Nanobody Edits Against an SDR Family Oxidoreductase

The target is an SDR family oxidoreductase from Enterobacteriaceae: MQQQTSPAKVWFITGAARGIGLSLARQLLARGDTVAATSRTLTSLRQVFGDDNARLLALEVDLVNEVSVQKAINSTIAAFGHIDCVVNNAGYGQQGTIEALTDSELRRNFDVNVFAPLHVLRHALPHMRTRRSGHIFNVASIVGFQGGYAGWGSYVASKFALAGLTETLAAELAELNIRATVVYPGPCAPGSCRRRRWSWPSAQSLIIPKLRPRWTSI

The starting nanobody, numbered sequentially along its chain, is: QVQLQESGGGLVQPGGSLRLSCSASGSTSGIDDMGWYRQALGKQRELVANIISDFFTDYIDSVKGRFTISRDNAKNMVYLQMNSLKPEDTAVYFCNAIAAHPDLPDDGTMYWGQGTQVTVSS

A model of the two together, with the target as the first chain:
């Protein structure tokens, strides 16, 4: 039995050609929702979604190019009439100790993980404000380090930055009936790794864990 | 180039079990998504199970509770434990991986194995 407890929604999801973004998009489509899915190339989206789904809009977007993002938001609204939910999921981990990271590596990691989400928000929020409806999900990470070694400082810093921006955004949007939520995908409690711990449709509140970066030698 | 090789298929009675294995070789450092698809005769290929990193899993409804996907990153292996097999599970099972594009980190390249036949005789 399908559970349809709310109206079908329109989702704008970045980084939807792989990983958590792809999994979320598939689940939303399966339950009858509509998805605008972004990736850097259309080829990658067509490989995972095919060409014949009327509820999916595949969008080639260069997220660090604000004009590209504006066009993608406008195309989504033109195709589906509105946007209910935004998921800022695109991102990557830059390896390197703090001593070894170059300026360009760090700046690129922030361009993608922090500033690209701001491009999306700048162009989606005026639309949601006019509708007095919307939900922003910004995907961070609980775990910044890999098993017993340092070398993830740029990634960790970018995700802390995104989480801080999201907390401020939630306060700014409180009077507009628009929600902003930080999503922390990460390992479950020992022996009980459950996907429902951070289920996309059920993420209703801002989650701000007292998480400190862990550093290990490489 | 990523190469994927499946093993573990075969003929089994209804209610039986099989364990599929897939090894990844080549340029594997960018792989985050691994999974299993299946294609029955005359049908389109469909997702069966997917694992991201080593903890985020997803399954189609018809296999939930019967199939378990798991991963050993040290060996570059992914496994599909298939229990309580039914004739409807008969298909060629394909290992799948998606690797992050080295120059376009929000993009990916999809790779496929050759497939392994699973037959559940009625």
């Amino acid at each position: 039995m399908q559970q349809q407890t709310s109206p079908a929604k329109v989702w704008f999801i970045t980084g939807a050609a792989r990983g958590i973004g792809l999994s979320l998009a598939r689940q939303l489509l399966a339950r009858g929702d509509t998805v605008a899915a972004t990736s850097r190339t259309l080829t990658s989206l067509r490989q995972v979604f095919g060409d014949d789904n009327a509820r999916l809009l595949a969008l080639e977007v260069d997220l660090v190019n604000e004009v590209s993002v504006q066009k993608a938001i406008n195309s989504t609204i033109a195709a589906f009439g509105h946007i209910d939910c935004v998921v800022n999921n695109a991102g990557y981990g830059q390896q390197g100790t703090i001593e070894a990271l170059t300026d360009s590596e760090l700046r690129r990691n922030f361009d993608v993980n922090v500033f690209a989400p701001l491009h999306v928000l700048r162009h989606a929020l005026p639309h949601m404000r006019t509708r007095r409806s919307g939900h922003i999900f910004n995907v961070a990470s609980i775990v910044g380090f890999q098993g017993g070694y340092a070398g993830w400082g740029s990634y960790v810093a970018s995700k802390f930055a995104l989480a801080g921006l999201t907390e401020t955004l939630a306060a700014e949007l409180a009077e507009l009936n628009i929600r902003a939520t930080v999503v922390y995908p990460g390992p479950c409690a020992p022996g009980s790794c459950r996907r429902r711990r951070w289920s996309w449709p059920s993420a209703q509140s801002l989650i701000i864990p007292k998480l400190r970066p862990r550093w290990t030698s490489i | 180039q990523v190469q994927l090789q499946e093993s573990g298929g075969g003929l089994v009675q209804p209610g039986g079990s099989l364990r599929l294995s897939c090894s990844a070789s080549g340029s594997t450092s960018g792989i985050d998504d691994m999974g299993w698809y299946r294609q029955a005769l005359g049908k389109q290929r469909e997702l069966v199970a997917n694992i991201i990193s080593d903890f985020f899993t997803d399954y189609i409804d018809s296999v939930k509770g019967r199939f378990t996907i798991s991963r050993d990153n040290a060996k570059n292996m992914v496994y599909l434990q298939m229990n309580s097999l039914k004739p409807e599970d008969t298909a060629v099972y394909f290992c799948n991986a998606i690797a992050a594009h080295p120059d376009l980190p929000d993009d990916g390249t999809m790779y496929w194995g050759q497939g392994t036949q699973v037959t559940v005789s009625s």

All structures and shifts in binding here come from computation, not experiment.

Q: The first mutant changes Asp106 to Leu and Met110 to Trp in the binder's CDR3 loop. How does it compare with the start?

A: It ranks far lower. Asp106 uses its backbone to hydrogen-bond with target Ser39, and Met110 rests against target Gln47 and Val48. The mutant cannot be placed reliably, so its contacts offer no explanation. The start remains the working design.

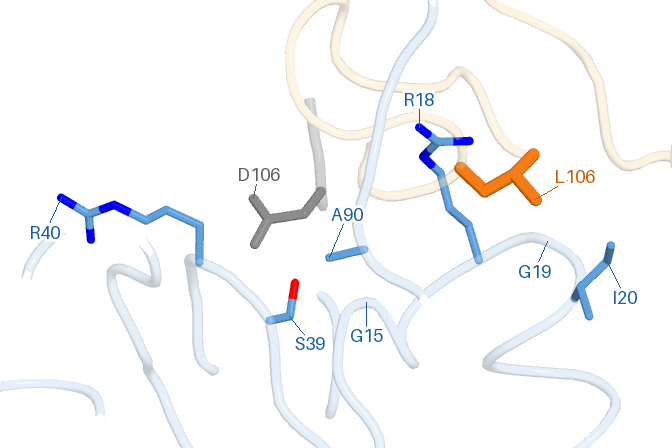
Asp106 to Leu, overlaid on the earlier pose, with the old side chain gray, the new one orange, and target residues including Ser39 and Arg40 blue. In every panel, a dashed line is a polar contact in that particular model; the discussion ignores those that don't recur across predictions.

Q: What follows from changing Asp107 to Glu in CDR3?

A: Predicted affinity is lower. Asp107 hydrogen-bonds to target Ser39, Thr41 and Ser44, and through its backbone to target Arg18. Of these partners, glutamate bonds only to Thr41. The charge is unchanged, so the extra length probably fits this polar niche poorly.

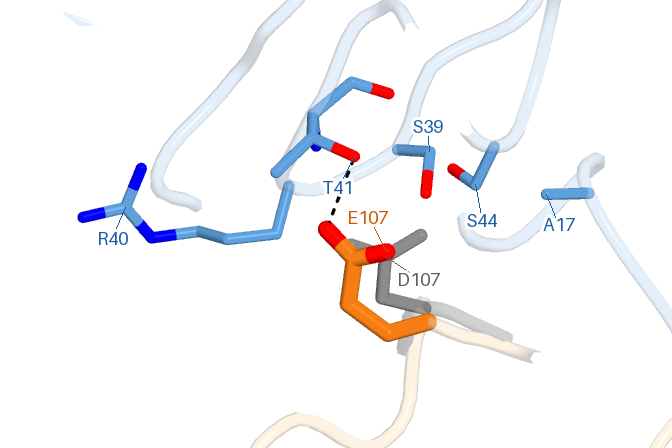
Asp107 to Glu, beside target Ser39, Thr41 and Ser44.

Q: How does Ile52 to Val, in CDR2, fare?

A: It ranks higher and becomes the working design. Isoleucine touches target Gly19 and Ile20, while valine keeps only Gly19. Binder Asp107 also gains a hydrogen bond to the backbone of target Thr41, suggesting that the smaller side chain lets the binder settle better.

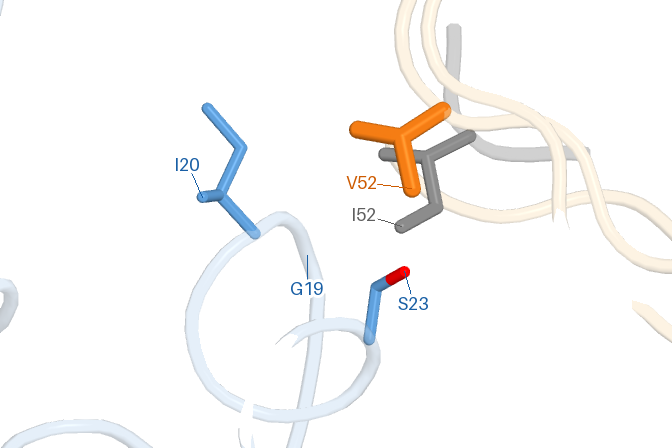
Ile52 to Val, near target Gly19 and Ile20.

Q: What happens with Thr57 to Glu in CDR2 and Gly108 to Glu in CDR3?

A: The modelled interaction gets weaker. Position 57 has no stable contact either way. Where Gly108 only grazes the target, Glu108 lies against target Ala17, Arg18 and Ser44 and hydrogen-bonds to Ser39 and Ser44. However, the binder shifts, and among other changes its Tyr37 loses a hydrogen bond to target Arg26, which pairs with binder Asp58 instead. Accommodating glutamate may cost more than the new contacts repay.

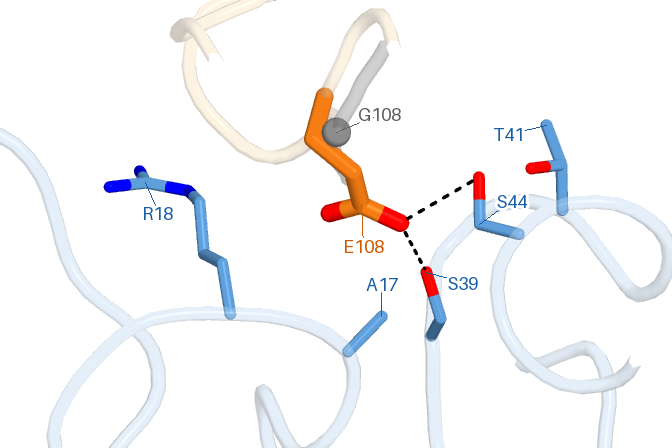
Gly108 to Glu, with target Ala17, Arg18, Ser39 and Ser44.

Q: Where does a mutant with Ala99 to Arg and Pro105 to Gly, both in CDR3, stand?

A: It scores far below the working design. Ala99 only brushes target Arg18, but Pro105 bonds to it through the backbone and leans on target Tyr92. Losing proline's rigidity may loosen the loop, though the mutant has no dependable pose and the bulky arginine could also be responsible.

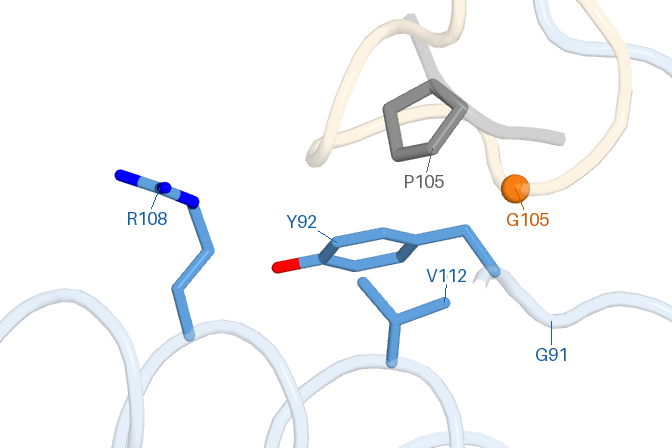
Pro105 to Gly, near target Gly91 and Tyr92.

Q: In CDR1, what do Thr28 to Leu and Asp33 to Thr do?

A: This mutant is expected to be a much weaker binder. Thr28 makes no lasting contact, whereas Asp33 sits against target Arg18 and hydrogen-bonds to the backbone of target Gly19. Losing Asp33 is thus the likelier cause, although the mutant's placement is uncertain.

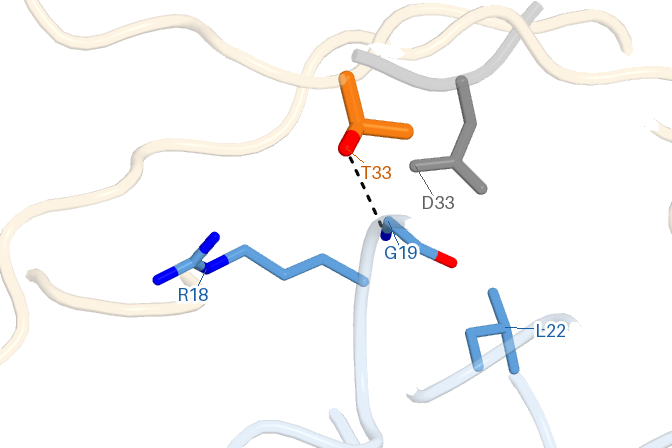
Asp33 to Thr, beside target Arg18, Gly19 and Leu22.

Q: What comes of Phe56 to Leu in CDR2 with Asp103 to Arg in CDR3?

A: Predicted affinity is higher, and both edits are kept. Phe56 touches target Trp200, while Leu56 also reaches target Ile20 and Ser23. Binder Asp107 gains a hydrogen bond to target Arg40, and binder Gly108 to target Ser44. Position 103 has no steady partner, so leucine's fit is the more visible explanation, but neither edit is tested alone.

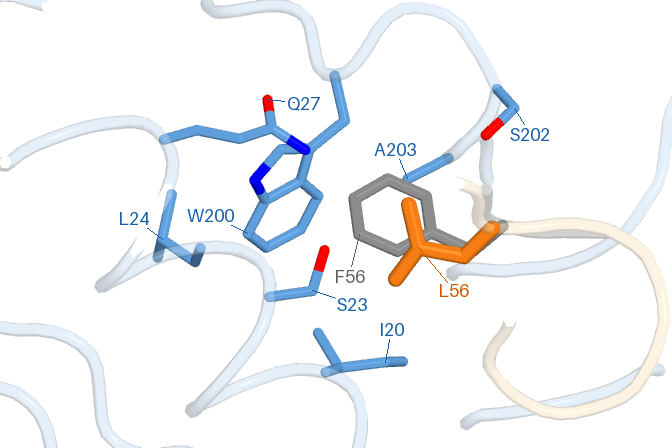
Phe56 to Leu, among target Ile20, Ser23 and Trp200.

Q: What if Asp33 to Asn in CDR1 accompanies Leu56 to Phe in CDR2?

A: The mutant ranks far lower. It docks differently, with Asn33 leaving target Arg18 and Gly19 to bond with the backbone of target Val182 and Tyr184. Phe56 keeps target Ile20 but trades Ser23 and Trp200 for Leu24. Either the lost charge or the restored ring could contribute.

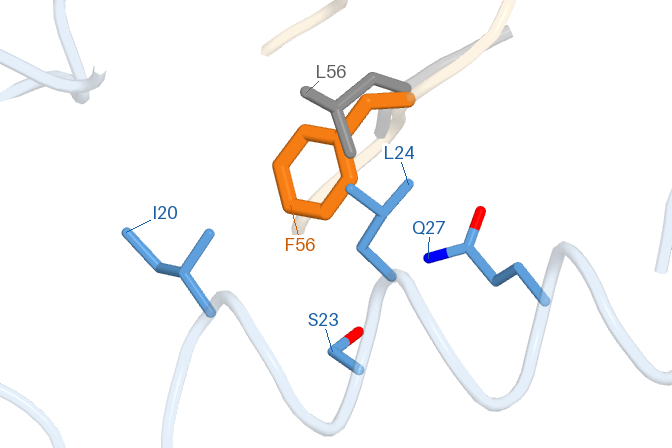
Leu56 to Phe near target Ile20 and Leu24, with the old binder overlaid on the new pose.

Q: What is the effect of Gly108 to Ala in CDR3?

A: Predicted affinity is about the same, and glycine stays. Alanine meets target Ala17 and Arg18 but gives up glycine's backbone bond to target Ser44. The backbone of target Arg40 bonds to binder Asp106 in place of Asp107. Gains and losses appear to cancel.

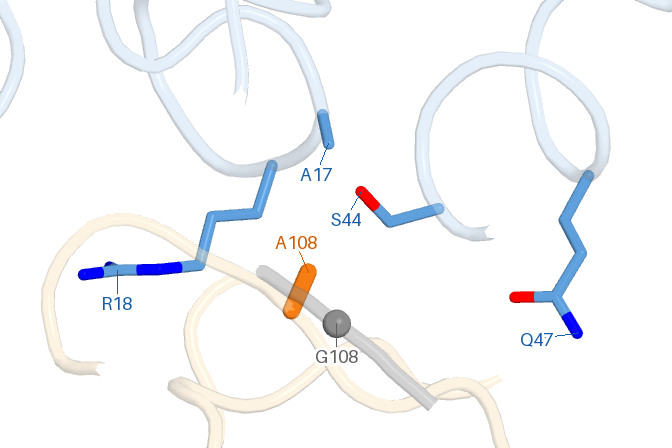
Gly108 to Ala, with target Ala17, Arg18 and Ser44.

Q: How does Asp33 to Asn do by itself?

A: The modelled interaction gets far weaker. Aspartate engages target Arg18 and Gly19, while the mutant finds no convincing pose. Asparagine is similar in size but neutral, as threonine is, so negative charge beside Arg18 probably matters.

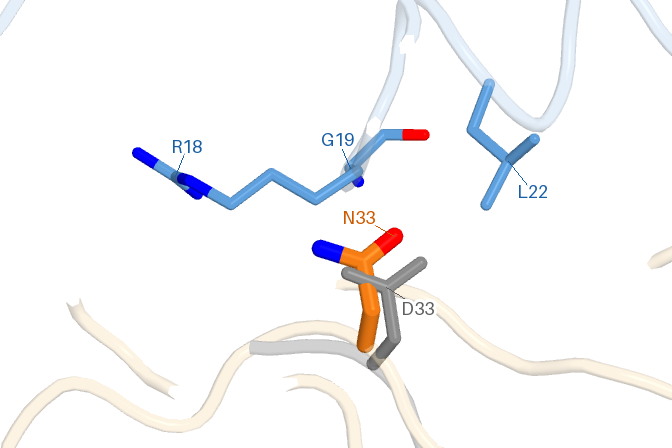
Asp33 to Asn, overlaid on the earlier pose beside target Arg18 and Gly19.

Q: What about Asp32 to Ile in CDR1 plus Met110 to Ile in CDR3?

A: The pair scores far below the working design. Ile32 presses on target Arg18, which Asp32 only skims, and Ile110 retains target Gln47. Yet binder Ala100 loses Arg18, and the hydrogen bonds from binder Asp107 to target Arg40 and binder Gly108 to target Ser44 disappear. Removing an acid near Arg18 or branching position 110 may unsettle CDR3.

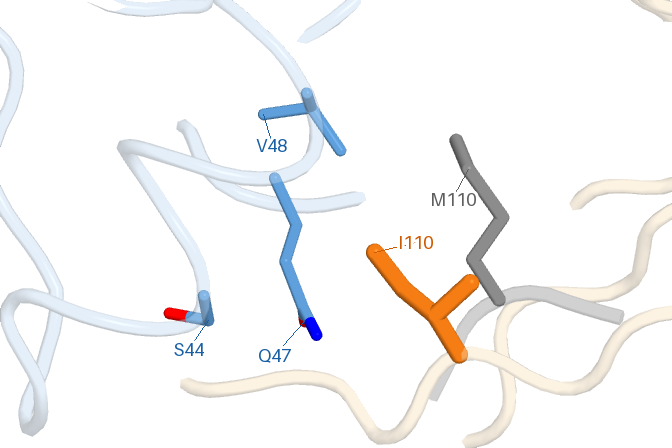
Met110 to Ile, near target Ser44, Gln47 and Val48.

Q: How do Phe55 to Trp in CDR2 and Leu104 to Tyr in CDR3 compare with the working design?

A: The mutant is expected to be a stronger binder, and both edits carry forward. Trp55 keeps phenylalanine's contacts with target Gly186 and Pro187 and adds Pro185 and Trp198. Tyr104 lies against target Arg40, as leucine does. The larger ring at 55 plausibly covers its nonpolar patch better, though tyrosine may contribute too.

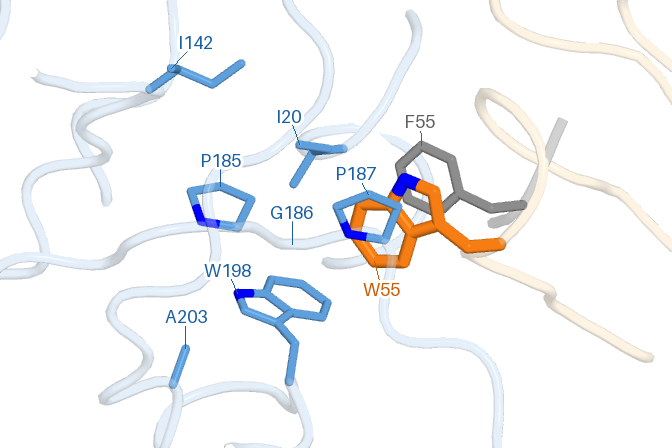
Phe55 to Trp, with target Pro185, Gly186, Pro187 and Trp198.

Q: What results from Leu56 to Ile in CDR2 and Pro102 to Gly in CDR3?

A: Predicted affinity is lower. Leu56 now touches target Ile20, Ser23 and Trp198, but isoleucine reaches only Ile20. Position 102 has no regular contact in either form. Poorer packing or a floppier loop may outweigh a new salt bridge from binder Asp32 to target Arg18.

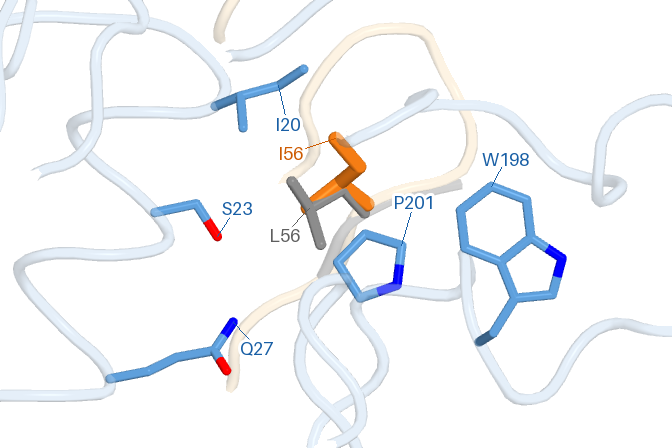
Leu56 to Ile, among target Ile20, Ser23 and Trp198.

Q: Within CDR3, what do Arg103 to Asp and Asp107 to Ala bring?

A: The mutant ranks about level and is not adopted. Ala107 merely touches target Thr41, losing aspartate's whole hydrogen-bond network, while position 103 goes from no steady contact to grazing target Arg108. The contacts do not explain this tolerance. The network may be worth less than it looks, or Asp103 may compensate.

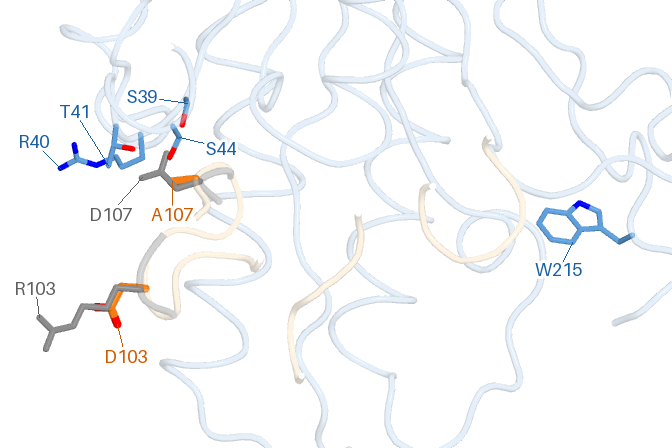
Asp107 to Ala and Arg103 to Asp, with target Ser39, Arg40, Thr41 and Ser44.

Q: Where does Thr57 to Tyr, in CDR2, land?

A: It scores about even with the working design, which keeps threonine. A glancing contact with target Gln27 gives way to one with target Arg197. Binder Trp55 gains target Ile20, while binder Asp33 loses its packing against target Arg18. Position 57 seems peripheral.

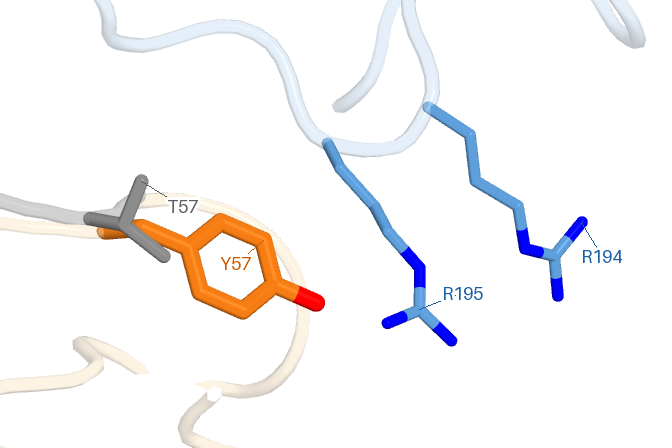
Thr57 to Tyr, with target Arg194 and Arg195.

Q: What happens with Leu56 to Ser in CDR2 and Asp106 to Gly in CDR3?

A: Predicted affinity is far lower. Serine gives up leucine's packing and scarcely reaches target Ser23. Gly106 keeps the backbone bond to target Ser39 but exchanges target Arg40 for Ala17. Despite some gains elsewhere, binder Ile98 loses target Arg18 and binder Asp107 loses its bond to target Ser44. Lost nonpolar contact and added flexibility are both plausible causes.

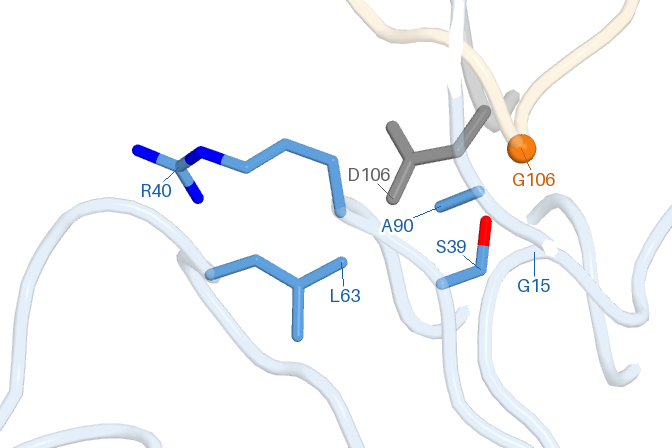
Asp106 to Gly, near target Ser39 and Arg40.

The best design overall carries Ile52 to Val, Phe55 to Trp, Phe56 to Leu, Asp103 to Arg and Leu104 to Tyr. It ranks far higher than the start, with a confidently predicted interface.

Its sequence is: QVQLQESGGGLVQPGGSLRLSCSASGSTSGIDDMGWYRQALGKQRELVANIVSDWLTDYIDSVKGRFTISRDNAKNMVYLQMNSLKPEDTAVYFCNAIAAHPRYPDDGTMYWGQGTQVTVSS

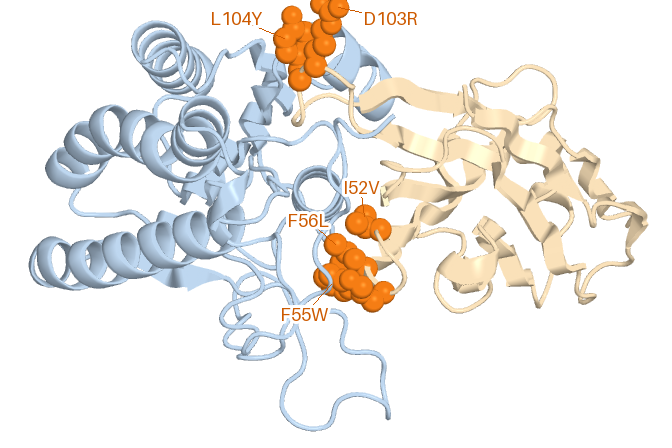
The final complex, with the target pale blue, the binder pale orange and the changed side chains as orange spheres.

The predictions favor a binder that surrounds target Arg18 and Gly19, with negatively charged Asp33, a compact valine at 52, and nonpolar Ile98, Ala100 and Pro105. In CDR2 they favor a large aromatic at 55 against target Pro185 to Pro187, and leucine at 56 against target Ile20 and Trp198, though both preferences rest on paired edits. Binder Tyr37, Leu47 and Asp58 engage the target helix bearing Ser23, Arg26 and Gln27, but are never varied.

Along target Ser39 to Gln47, the favored CDR3 offers Tyr104, Asp106 and Met110, with short side chains at 107 and 108. The predictions argue most directly against neutralizing position 33 or lengthening 107. Paired edits also caution against glutamate at 108, a small polar residue at 56, new glycines in CDR3 and replacing Met110.